Engineer: The target is a MoaD family protein from Thermococcus sp. LS2, with this sequence: MKTVHLMYAGKVSEITGKLKEDIKIDDECTVYDLLKKLTMRYTPGFKKEVFDPEKAETMPDVIILINGSIVRDFNKKLNDGDFVSILQAVSGG

The starting antibody Fv, numbered sequentially along each chain, is: VH: QVQLQESGPGLVKPSETLSLTCTVSGGSIDQFIWTWIRQPPGKGLEWIGYIILNGVTLYNPSLKSRVTISVDTSKSQFSLKLSSVTAADTAVYYCATSDFYDPLPSLALSVWGHGTTVTVSS VL: DIQMTQSPSSVSASVGDRVTITCRASQGIDNDLAWYQQKPGKAPKLLIYAASYLQSGVPSRFSGSGSGTDFTLTISSLQPEDFATYYCQQVKYIPPTFGQGTKVEIK

The two are predicted to dock like this:
């Protein structure tokens, strides 16, 4: 069992009601698996505004960071203690 | 050495809009969560909301309908507007930042301004 | 809103005493808890973040412990400059809420 540390910002925080959350995951959990889990937990807002698990896509304005680096490959495996940030970017200026 | 300083009118009439500015000065800064906190006289602390430098905001649900937080990065300032004020909005208002260092964000408020007293009175 | 309940509301202590302040969250907040010190007329000052990590520049006589719902701030040997009001804050749920404060005063 691994633990990942979620941080949410803005609208994602409004959907989850949380600023931070620790989630226990199995050893083979990927970013996709984590996002799907969050989608099921925070229905219906998370699917509508953040991530569609059927399409395996985030909304265009959503950024996923792991340990401060942007992640675009949702097949990436999560490590124990990873910090995962989920936020909506604000369009430029 | 990052420093924060609140500024704005100390007296606001009921039903009007309270408007404050926080000016960031000194050193390099890498925090990007900019927070407003208030403390009514003789009472505890209340979180108002934040803005991230990219413009993303989050507000206390109890205040959300009356609060706007904005940032002017060219002036190193962020602001608070609270509309339709009453005597209950009388408080010391603080701006503060969270330590947001890659990769271990804490959300604890590590740098605070000096506070500015706002009195809502006719 | 998550209620943060501090105990005691106040404590009278002498220089050199060990002081223990507790903070209880109305539901689990993992280790997402900060402690602040506030002196009259001054802004709060961060002491402890993530329940147990000492903020840079804070004396080592301050320590924090706990997780979940029950948290403790300890001052191992009280100094004259430690007479102040102490607040906990949870940073897991919206809105991030503070405890009502614990005043540490001279006996």
């Amino acid at each position: 069992m691994k633990t990942v540390h979620l941080m949410y910002a803005g609208k994602v925080s409004e959907i989850t009601g949380k600023l931070k959350e620790d989630i226990k995951i199995d050893d083979e959990c990927t970013v996709y698996d984590l996002l799907k889990k969050l989608t099921m937990r925070y229905t219906p807002g998370f699917k509508k505004e953040v991530f569609d698990p059927e399409k395996a896509e985030t909304m265009p304005d959503v950024i996923i960071l792991i340990n401060g680096s942007i992640v675009r490959d949702f097949n990436k495996k999560l490590n124990d203690g990873d910090f995962v940030s989920i936020l909506q970017a604000v369009s430029g200026g | 050495q990052v420093q924060l300083q609140e500024s704005g009118p100390g007296l606001v009439k009921p039903s009007e809009t309270l408007s404050l500015t926080c000016t960031v000065s000194g050193g390099s800064i890498d925090q990007f969560i900019w927070t407003w906190i208030r403390q009514p006289p003789g009472k505890g602390l209340e979180w108002i909301g934040y803005i991230i430098l990219n413009g993303v905001t989050l507000y206390n649900p109890s205040l959300k309908s009356r609060v706007t937080i904005s940032v002017d990065t060219s002036k190193s300032q962020f602001s608070l507007k609270l509309s339709s004020v009453t005597a209950a909005d009388t408080a010391v208002y603080y701006c503060a930042t969270s330590d947001f260092y890659d990769p271990l964000p804490s959300l604890a408020l590590s740098v605070w301004g000096h506070g500015t007293t706002v009195t809502v009175s006719s | 809103d998550i209620q943060m309940t501090q105990s005691p509301s106040s404590v009278s202590a002498s220089v050199g005493d060990r002081v223990t302040i507790t903070c209880r969250a109305s539901q689990g907040i993992d280790n997402d808890l900060a402690w602040y010190q506030q002196k009259p007329g001054k802004a709060p000052k961060l002491l402890i973040y993530a329940a147990s990590y000492l903020q840079s520049g804070v004396p080592s006589r301050f320590s924090g412990s706990g997780s979940g719902t029950d948290f403790t701030l300890t001052i191992s040997s009280l100094q004259p400059e430690d007479f102040a009001t102490y607040y906990c804050q949870q940073v897991k749920y919206i809105p991030p809420t503070f405890g009502q404060g614990t005043k540490v005063e001279i006996k």

Analyst: All structures and binding effects here are computational predictions, with no experimental measurements behind them.

Engineer: What happens with heavy p.Val56Ala/p.Leu104Ile and light p.Tyr93Phe? Val56 rests on target Ala9 and Val90, Leu104 grazes Phe83, and Tyr93 lies against Lys18.

Analyst: Predicted binding is weaker, so the starting antibody remains the parent sequence. Ala56 only brushes target Gln88 and Val90, Ile104 has no lasting contact, and Phe93 still meets Lys18. Lost hydrophobic packing at heavy 56 is a plausible cause, though this design doesn't isolate it.

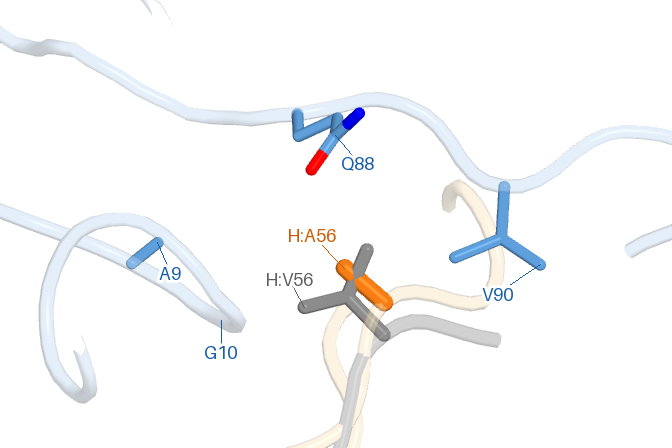
Heavy p.Val56Ala near target Ala9, Gln88 and Val90, with the old side chain gray, the new one orange and target residues blue. Here and below, any dashes link polar atoms that lie close in one sampled model; only those that persist from model to model count as bonds in the text.

Engineer: How about heavy p.Pro103Leu with light p.Asp30Asn/p.Lys92Tyr? Pro103 skims target Phe83, and Asp30 sits by the like-charged Asp22. Lys92 touches Lys18 and forms backbone hydrogen bonds with Leu19 and Lys20.

Analyst: Predicted affinity is essentially unchanged, and none of these is kept. Asn30 hydrogen-bonds to target Asp22, Tyr92 spreads over Lys18, Lys20 and Glu21, and Leu103 meets Asn67. Heavy Val56 loses Val90, and gains and losses may be cancelling.

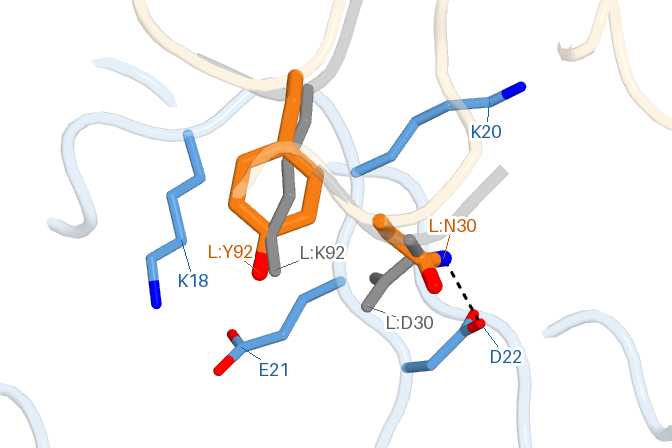
Light p.Asp30Asn/p.Lys92Tyr with target Lys18, Lys20, Glu21 and Asp22.

Engineer: Take heavy p.Asn54Phe/p.Val56Ile with light p.Ile94Asn. In heavy CDR2, Asn54 brushes target Leu87 through Val90, and Val56 touches Ala9 and Val90. Ile94 contacts Ser13 and Gly17 through Leu19.

Analyst: Predicted affinity increases, making this the parent sequence. Phe54 settles on target Ile63 and Leu87, while Ile56 covers Ala9, Leu87, Gln88 and Ala89. Asn94 touches less but retains Leu19 and a backbone hydrogen bond to Gly17. Fuller burial of a largely hydrophobic patch may explain the gain, but the credit belongs to the set.

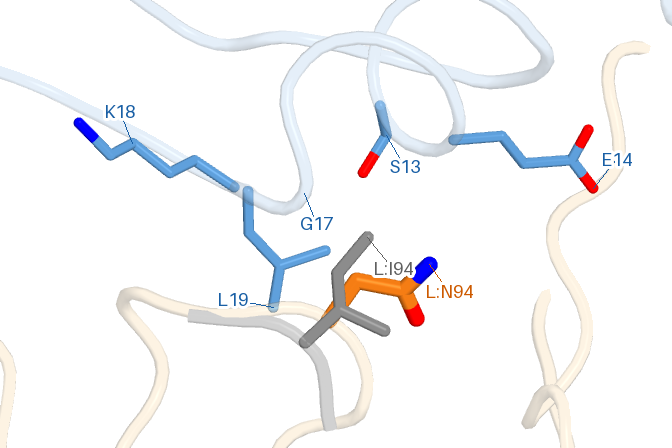
Light p.Ile94Asn beside target Ser13, Gly17, Lys18 and Leu19.

Engineer: In heavy CDR3, Tyr101 leans on target Gly68. What does p.Tyr101Phe do?

Analyst: Predicted binding stays about level, so tyrosine remains. Phe101 touches target Leu65 as well as Gly68, while heavy Phe54 loses Ile63. The hydroxyl appears to contribute little.

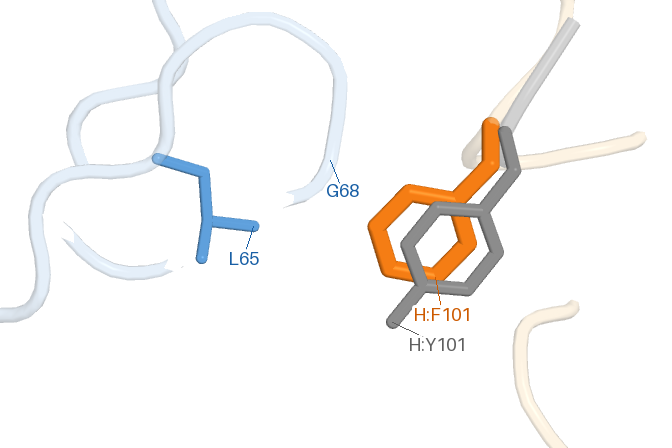
Heavy p.Tyr101Phe with target Leu65 and Gly68.

Engineer: And heavy p.Leu58Ile? That CDR2 leucine lies against target Ser13 and Glu14.

Analyst: Predicted binding is much weaker, and the swap is dropped. Ile58 contacts target Ala9, Ser13 and Leu19 but leaves Glu14. The backbone of target Gly10 loses its hydrogen bond from heavy Tyr50 and pairs with heavy Thr57 instead. Isoleucine branches closer to the backbone than leucine, which probably shifts how this region sits.

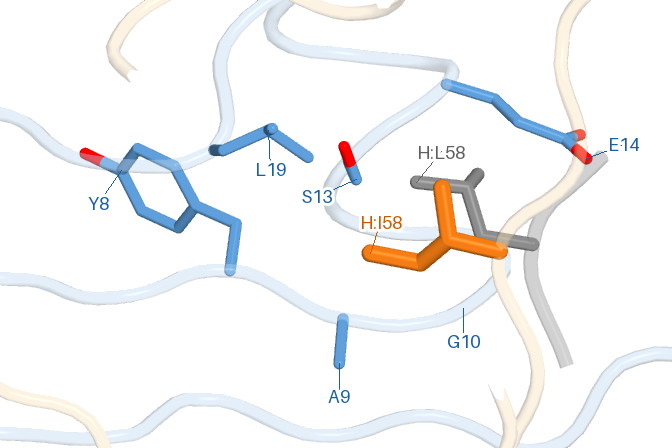
Heavy p.Leu58Ile among target Ala9, Gly10, Ser13, Glu14 and Leu19.

Engineer: Heavy Asp102, in CDR3, has no stable target contact. What about p.Asp102Asn?

Analyst: There is no real change in predicted affinity, and the parent sequence stands. Asn102 doesn't engage the target either, so the charge here seems unimportant.

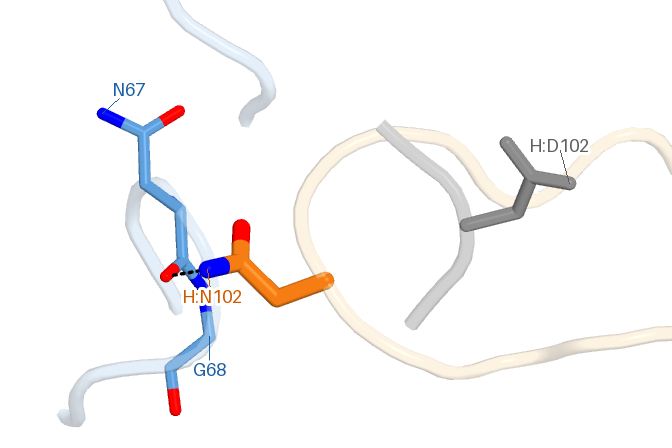
Heavy p.Asp102Asn near target Asn67 and Gly68, with the old binder laid onto the new pose.

Engineer: Consider light p.Val91Met/p.Tyr93Gln/p.Pro96Tyr, all in CDR3. Val91 grazes target Leu19 and Lys20, Tyr93 rests on Lys18, and Pro96 on Leu19.

Analyst: Predicted affinity decreases sharply, so these are discarded. The complex can't be modelled reliably, leaving the new contacts unknown. Larger side chains at 91 and 96 might crowd target Leu19, but that is conjecture.

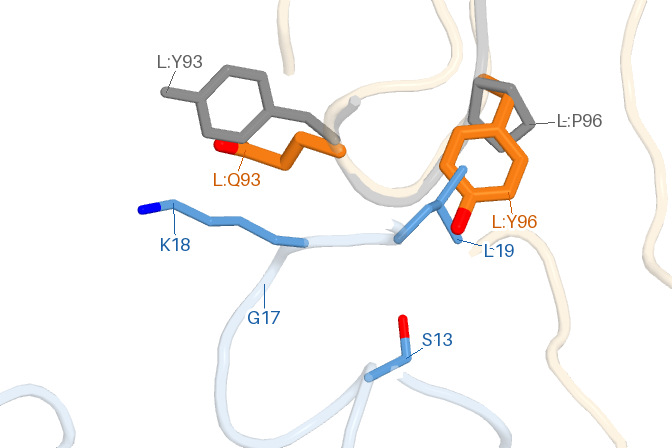
Light p.Tyr93Gln/p.Pro96Tyr near target Gly17, Lys18 and Leu19, with the variant laid onto the earlier design's pose.

Engineer: What of heavy p.Pro105Trp/p.Leu107Lys with light p.Pro96Val? Pro105 touches target Phe83, and its backbone hydrogen-bonds to Lys20. Leu107 contacts Met7, Leu19 and Lys20, and Pro96 meets Leu19.

Analyst: Predicted binding is about the same, and nothing carries forward. Trp105 keeps the Lys20 bond, adds one to the target Leu6 backbone, and covers Leu6, Met7, Lys20 and Phe83. Lys107 and Val96 make only glancing contact. The large ring may compensate for the packing they give up.

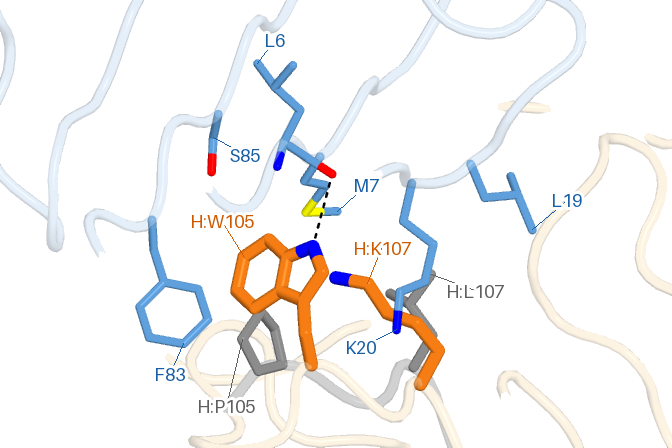
Heavy p.Pro105Trp/p.Leu107Lys with target Leu6, Met7, Leu19, Lys20 and Phe83.

Engineer: Heavy Ile56 sits on target Ala9, Leu87, Gln88 and Ala89. How does p.Ile56Tyr fare?

Analyst: It gives far weaker predicted binding, so isoleucine stays. Tyr56 still reaches target Leu87 through Ala89 but loses Ala9. A long, flat ring probably can't nestle there as a compact branched side chain does.

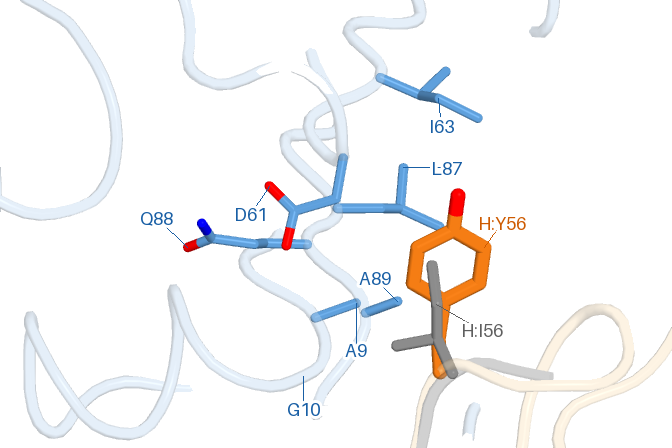
Heavy p.Ile56Tyr with target Ala9, Leu87, Gln88 and Ala89.

Engineer: Nearby, heavy Phe54 touches target Ile63 and Leu87. What follows from p.Phe54Tyr?

Analyst: Predicted affinity holds roughly steady, and phenylalanine is retained. Yet Tyr54 has no persistent target contact. The contacts don't explain this result, which cautions against treating Phe54 as an anchor.

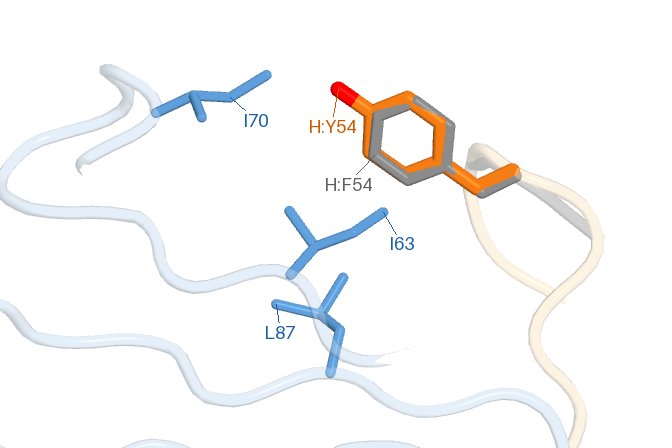
Heavy p.Phe54Tyr near target Ile63, Ile70 and Leu87.

Engineer: What about light p.Lys92Tyr alone? In the parent sequence, Lys92 makes backbone hydrogen bonds with target Leu19 and Lys20.

Analyst: Predicted binding is stronger, and this becomes the parent sequence. Tyr92 keeps the Leu19 backbone bond, hydrogen-bonds to target Lys18, and lies against Lys18, Lys20 and Glu21. Heavy Pro103 also gains contact with target His5 and a backbone hydrogen bond to Lys20. The ring likely suits the lysines' long carbon chains, and it removes a positive charge beside them. Its earlier neutral showing came with other swaps, including one at Pro103, and a different parent sequence, any of which could have masked the benefit.

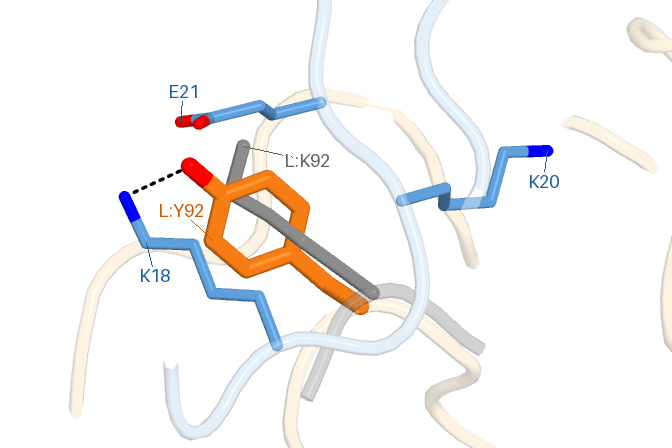
Light p.Lys92Tyr with target Lys18, Lys20 and Glu21.

Engineer: Now take heavy p.Tyr59Gln/p.Phe100Leu with light p.Tyr93Asn. Tyr59 has no regular target contact, Phe100 rests on target Met7 and Leu65, and Tyr93 on Lys18.

Analyst: A large decrease in predicted affinity rules this design out. Gln59 stays off the target, Leu100 holds only Met7, and Asn93 just skims Gly17 through Leu19. Heavy Leu58 also loses target Ser13 and Glu14, and light Tyr92 loses its Lys18 hydrogen bond. Removing these rings together seems to loosen the interface broadly, with no single swap clearly responsible.

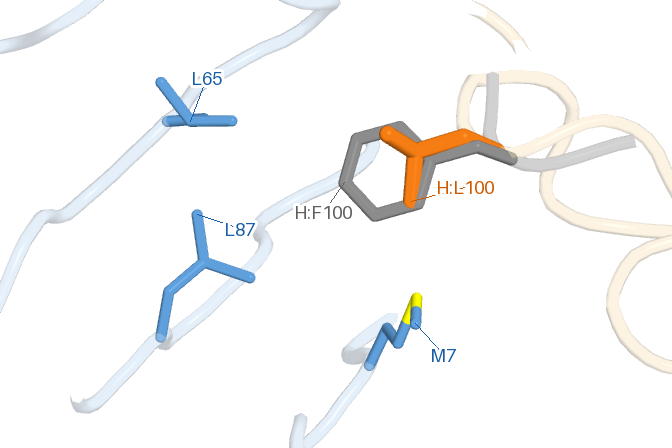
Heavy p.Phe100Leu with target Met7, Leu65 and Leu87.

Engineer: And heavy p.Ile56Tyr/p.Asp102Tyr/p.Pro103Leu? Ile56 covers target Ala9 and Leu87 through Ala89, and Asp102 grazes Phe83. Pro103 touches His5 and Phe83, with its backbone bonded to Lys20.

Analyst: Predicted binding is far weaker, so the parent sequence is unchanged. Tyr56 reaches target Ile63 but again loses Ala9. Tyr102 makes only faint contacts, Leu103 trades the proline's partners for a brush with Asn67, and heavy Tyr50 loses its Gly10 bond. Tyr56 was costly alone and could account for much of this.

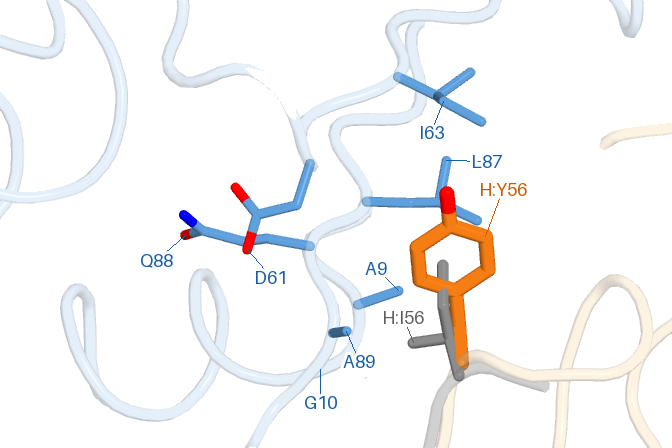
Heavy p.Ile56Tyr with target Ala9, Ile63, Leu87, Gln88 and Ala89.

Engineer: How about heavy p.Ile56Leu/p.Phe100Gln with light p.Val91Trp? Ile56 has those same partners, Phe100 lies on target Met7 and Leu65, and Val91 brushes Leu19 and Lys20.

Analyst: Predicted affinity decreases steeply, and none is adopted. No dependable binding pose emerges, so any reason is tentative. Glutamine puts a polar group at a hydrophobic contact, and tryptophan may be too bulky at light 91. Leu56 can't be judged separately.

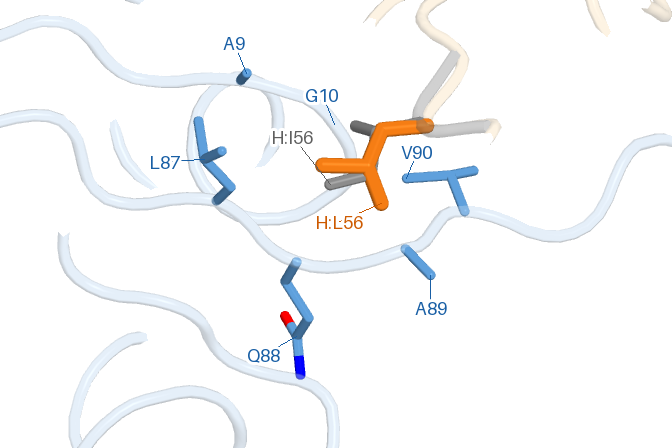
Heavy p.Ile56Leu near target Ala9, Leu87, Gln88 and Ala89.

Engineer: Light Asp32, in CDR1, forms a salt bridge with target Lys20. What does p.Asp32Thr do?

Analyst: Predicted binding is weaker, and aspartate stays. Thr32 still touches target Lys20 but has no charge to pair with it. Heavy Phe100 picks up Leu87, apparently too little to replace the salt bridge.

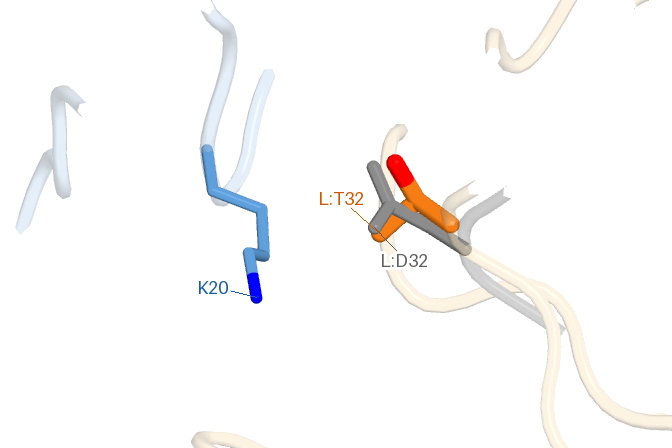
Light p.Asp32Thr beside target Lys20.

Engineer: What about heavy p.Leu58Gly? Leu58 currently contacts target Gly10, Ser13 and Glu14.

Analyst: Predicted affinity decreases, so leucine is kept. Gly58 has no side chain to cover that surface and makes no lasting contact, though heavy Phe100 again gains target Leu87. Isoleucine cost more in its own comparison, suggesting that a misfitting shape here can hurt more than a gap.

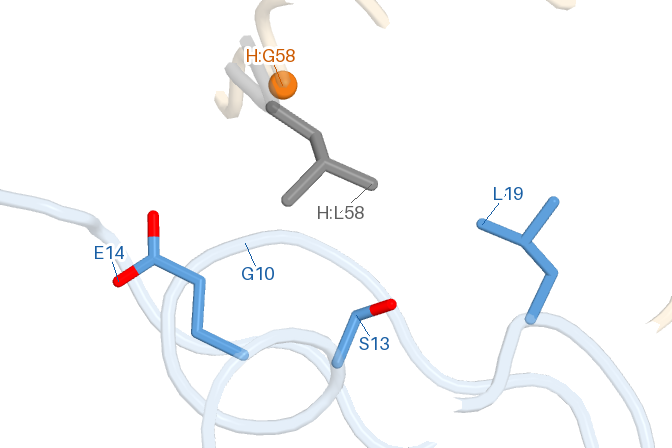
Heavy p.Leu58Gly near target Gly10, Ser13 and Glu14.

Engineer: Suppose heavy p.Leu58Gly/p.Tyr101Phe comes with light p.Ile29Val. Leu58 touches target Gly10, Ser13 and Glu14, Tyr101 meets Gly68, and Ile29 has no consistent contact.

Analyst: The result is weaker predicted binding, and these swaps are left behind. Gly58 and Val29 don't engage the target, while Phe101 keeps Gly68. Target Leu87 gains heavy Phe100 but loses heavy Ile56. This resembles Gly58 alone, so the missing leucine is the likely cause.

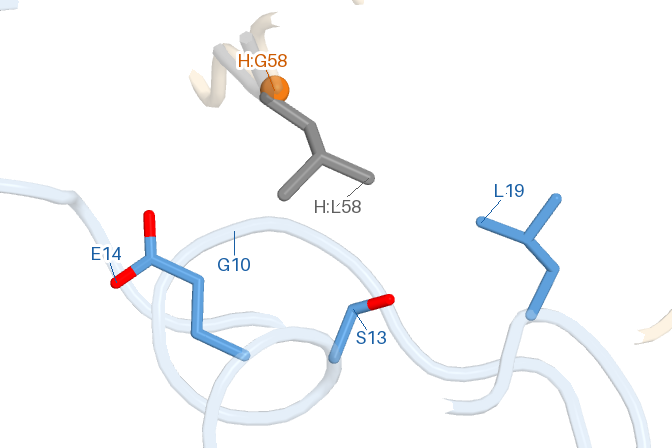
Heavy p.Leu58Gly with target Gly10, Ser13, Glu14 and Leu19.

Engineer: Which design is best overall?

Analyst: It carries heavy p.Asn54Phe/p.Val56Ile and light p.Lys92Tyr/p.Ile94Asn. Its predicted binding is much stronger than the starting antibody's, and its interface is modelled with confidence. The sequence is: VH: QVQLQESGPGLVKPSETLSLTCTVSGGSIDQFIWTWIRQPPGKGLEWIGYIILFGITLYNPSLKSRVTISVDTSKSQFSLKLSSVTAADTAVYYCATSDFYDPLPSLALSVWGHGTTVTVSS VL: DIQMTQSPSSVSASVGDRVTITCRASQGIDNDLAWYQQKPGKAPKLLIYAASYLQSGVPSRFSGSGSGTDFTLTISSLQPEDFATYYCQQVYYNPPTFGQGTKVEIK

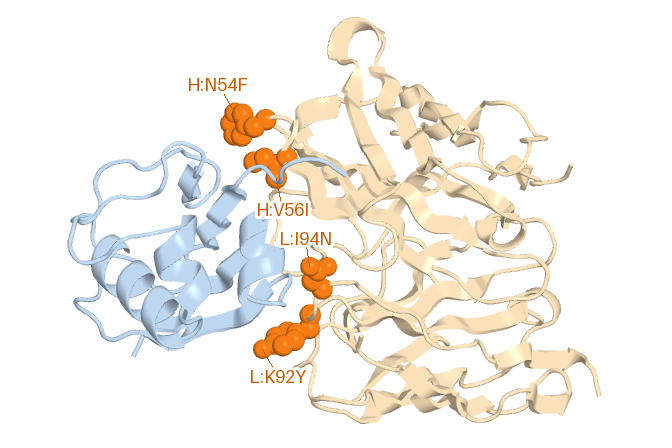
The whole final complex, with the target pale blue, the binder pale orange and side chains that differ from the start as orange spheres.

Engineer: So what does this target want from a binder?

Analyst: The predictions favor well-fitted aliphatic side chains in heavy CDR2: isoleucine at 56 against target Ala9 and Leu87 through Ala89, and leucine at 58 against Gly10, Ser13 and Glu14. Around target Lys18 and Lys20, they favor tyrosine at light 92 and a negative charge at light 32.

The best model also has heavy Tyr50 and light Asn94 hydrogen-bonded to the target backbone, and heavy Lys64 paired with target Glu14, though none is tested alone. Keeping rings at heavy 100 and light 93 and a small residue at light 91 looks prudent, on the evidence of combined swaps only. Heavy 54 and 101 tolerate phenylalanine or tyrosine, and heavy 102 aspartate or asparagine.

The predictions argue against tyrosine at heavy 56, isoleucine or glycine at heavy 58, and giving up the salt bridge to target Lys20.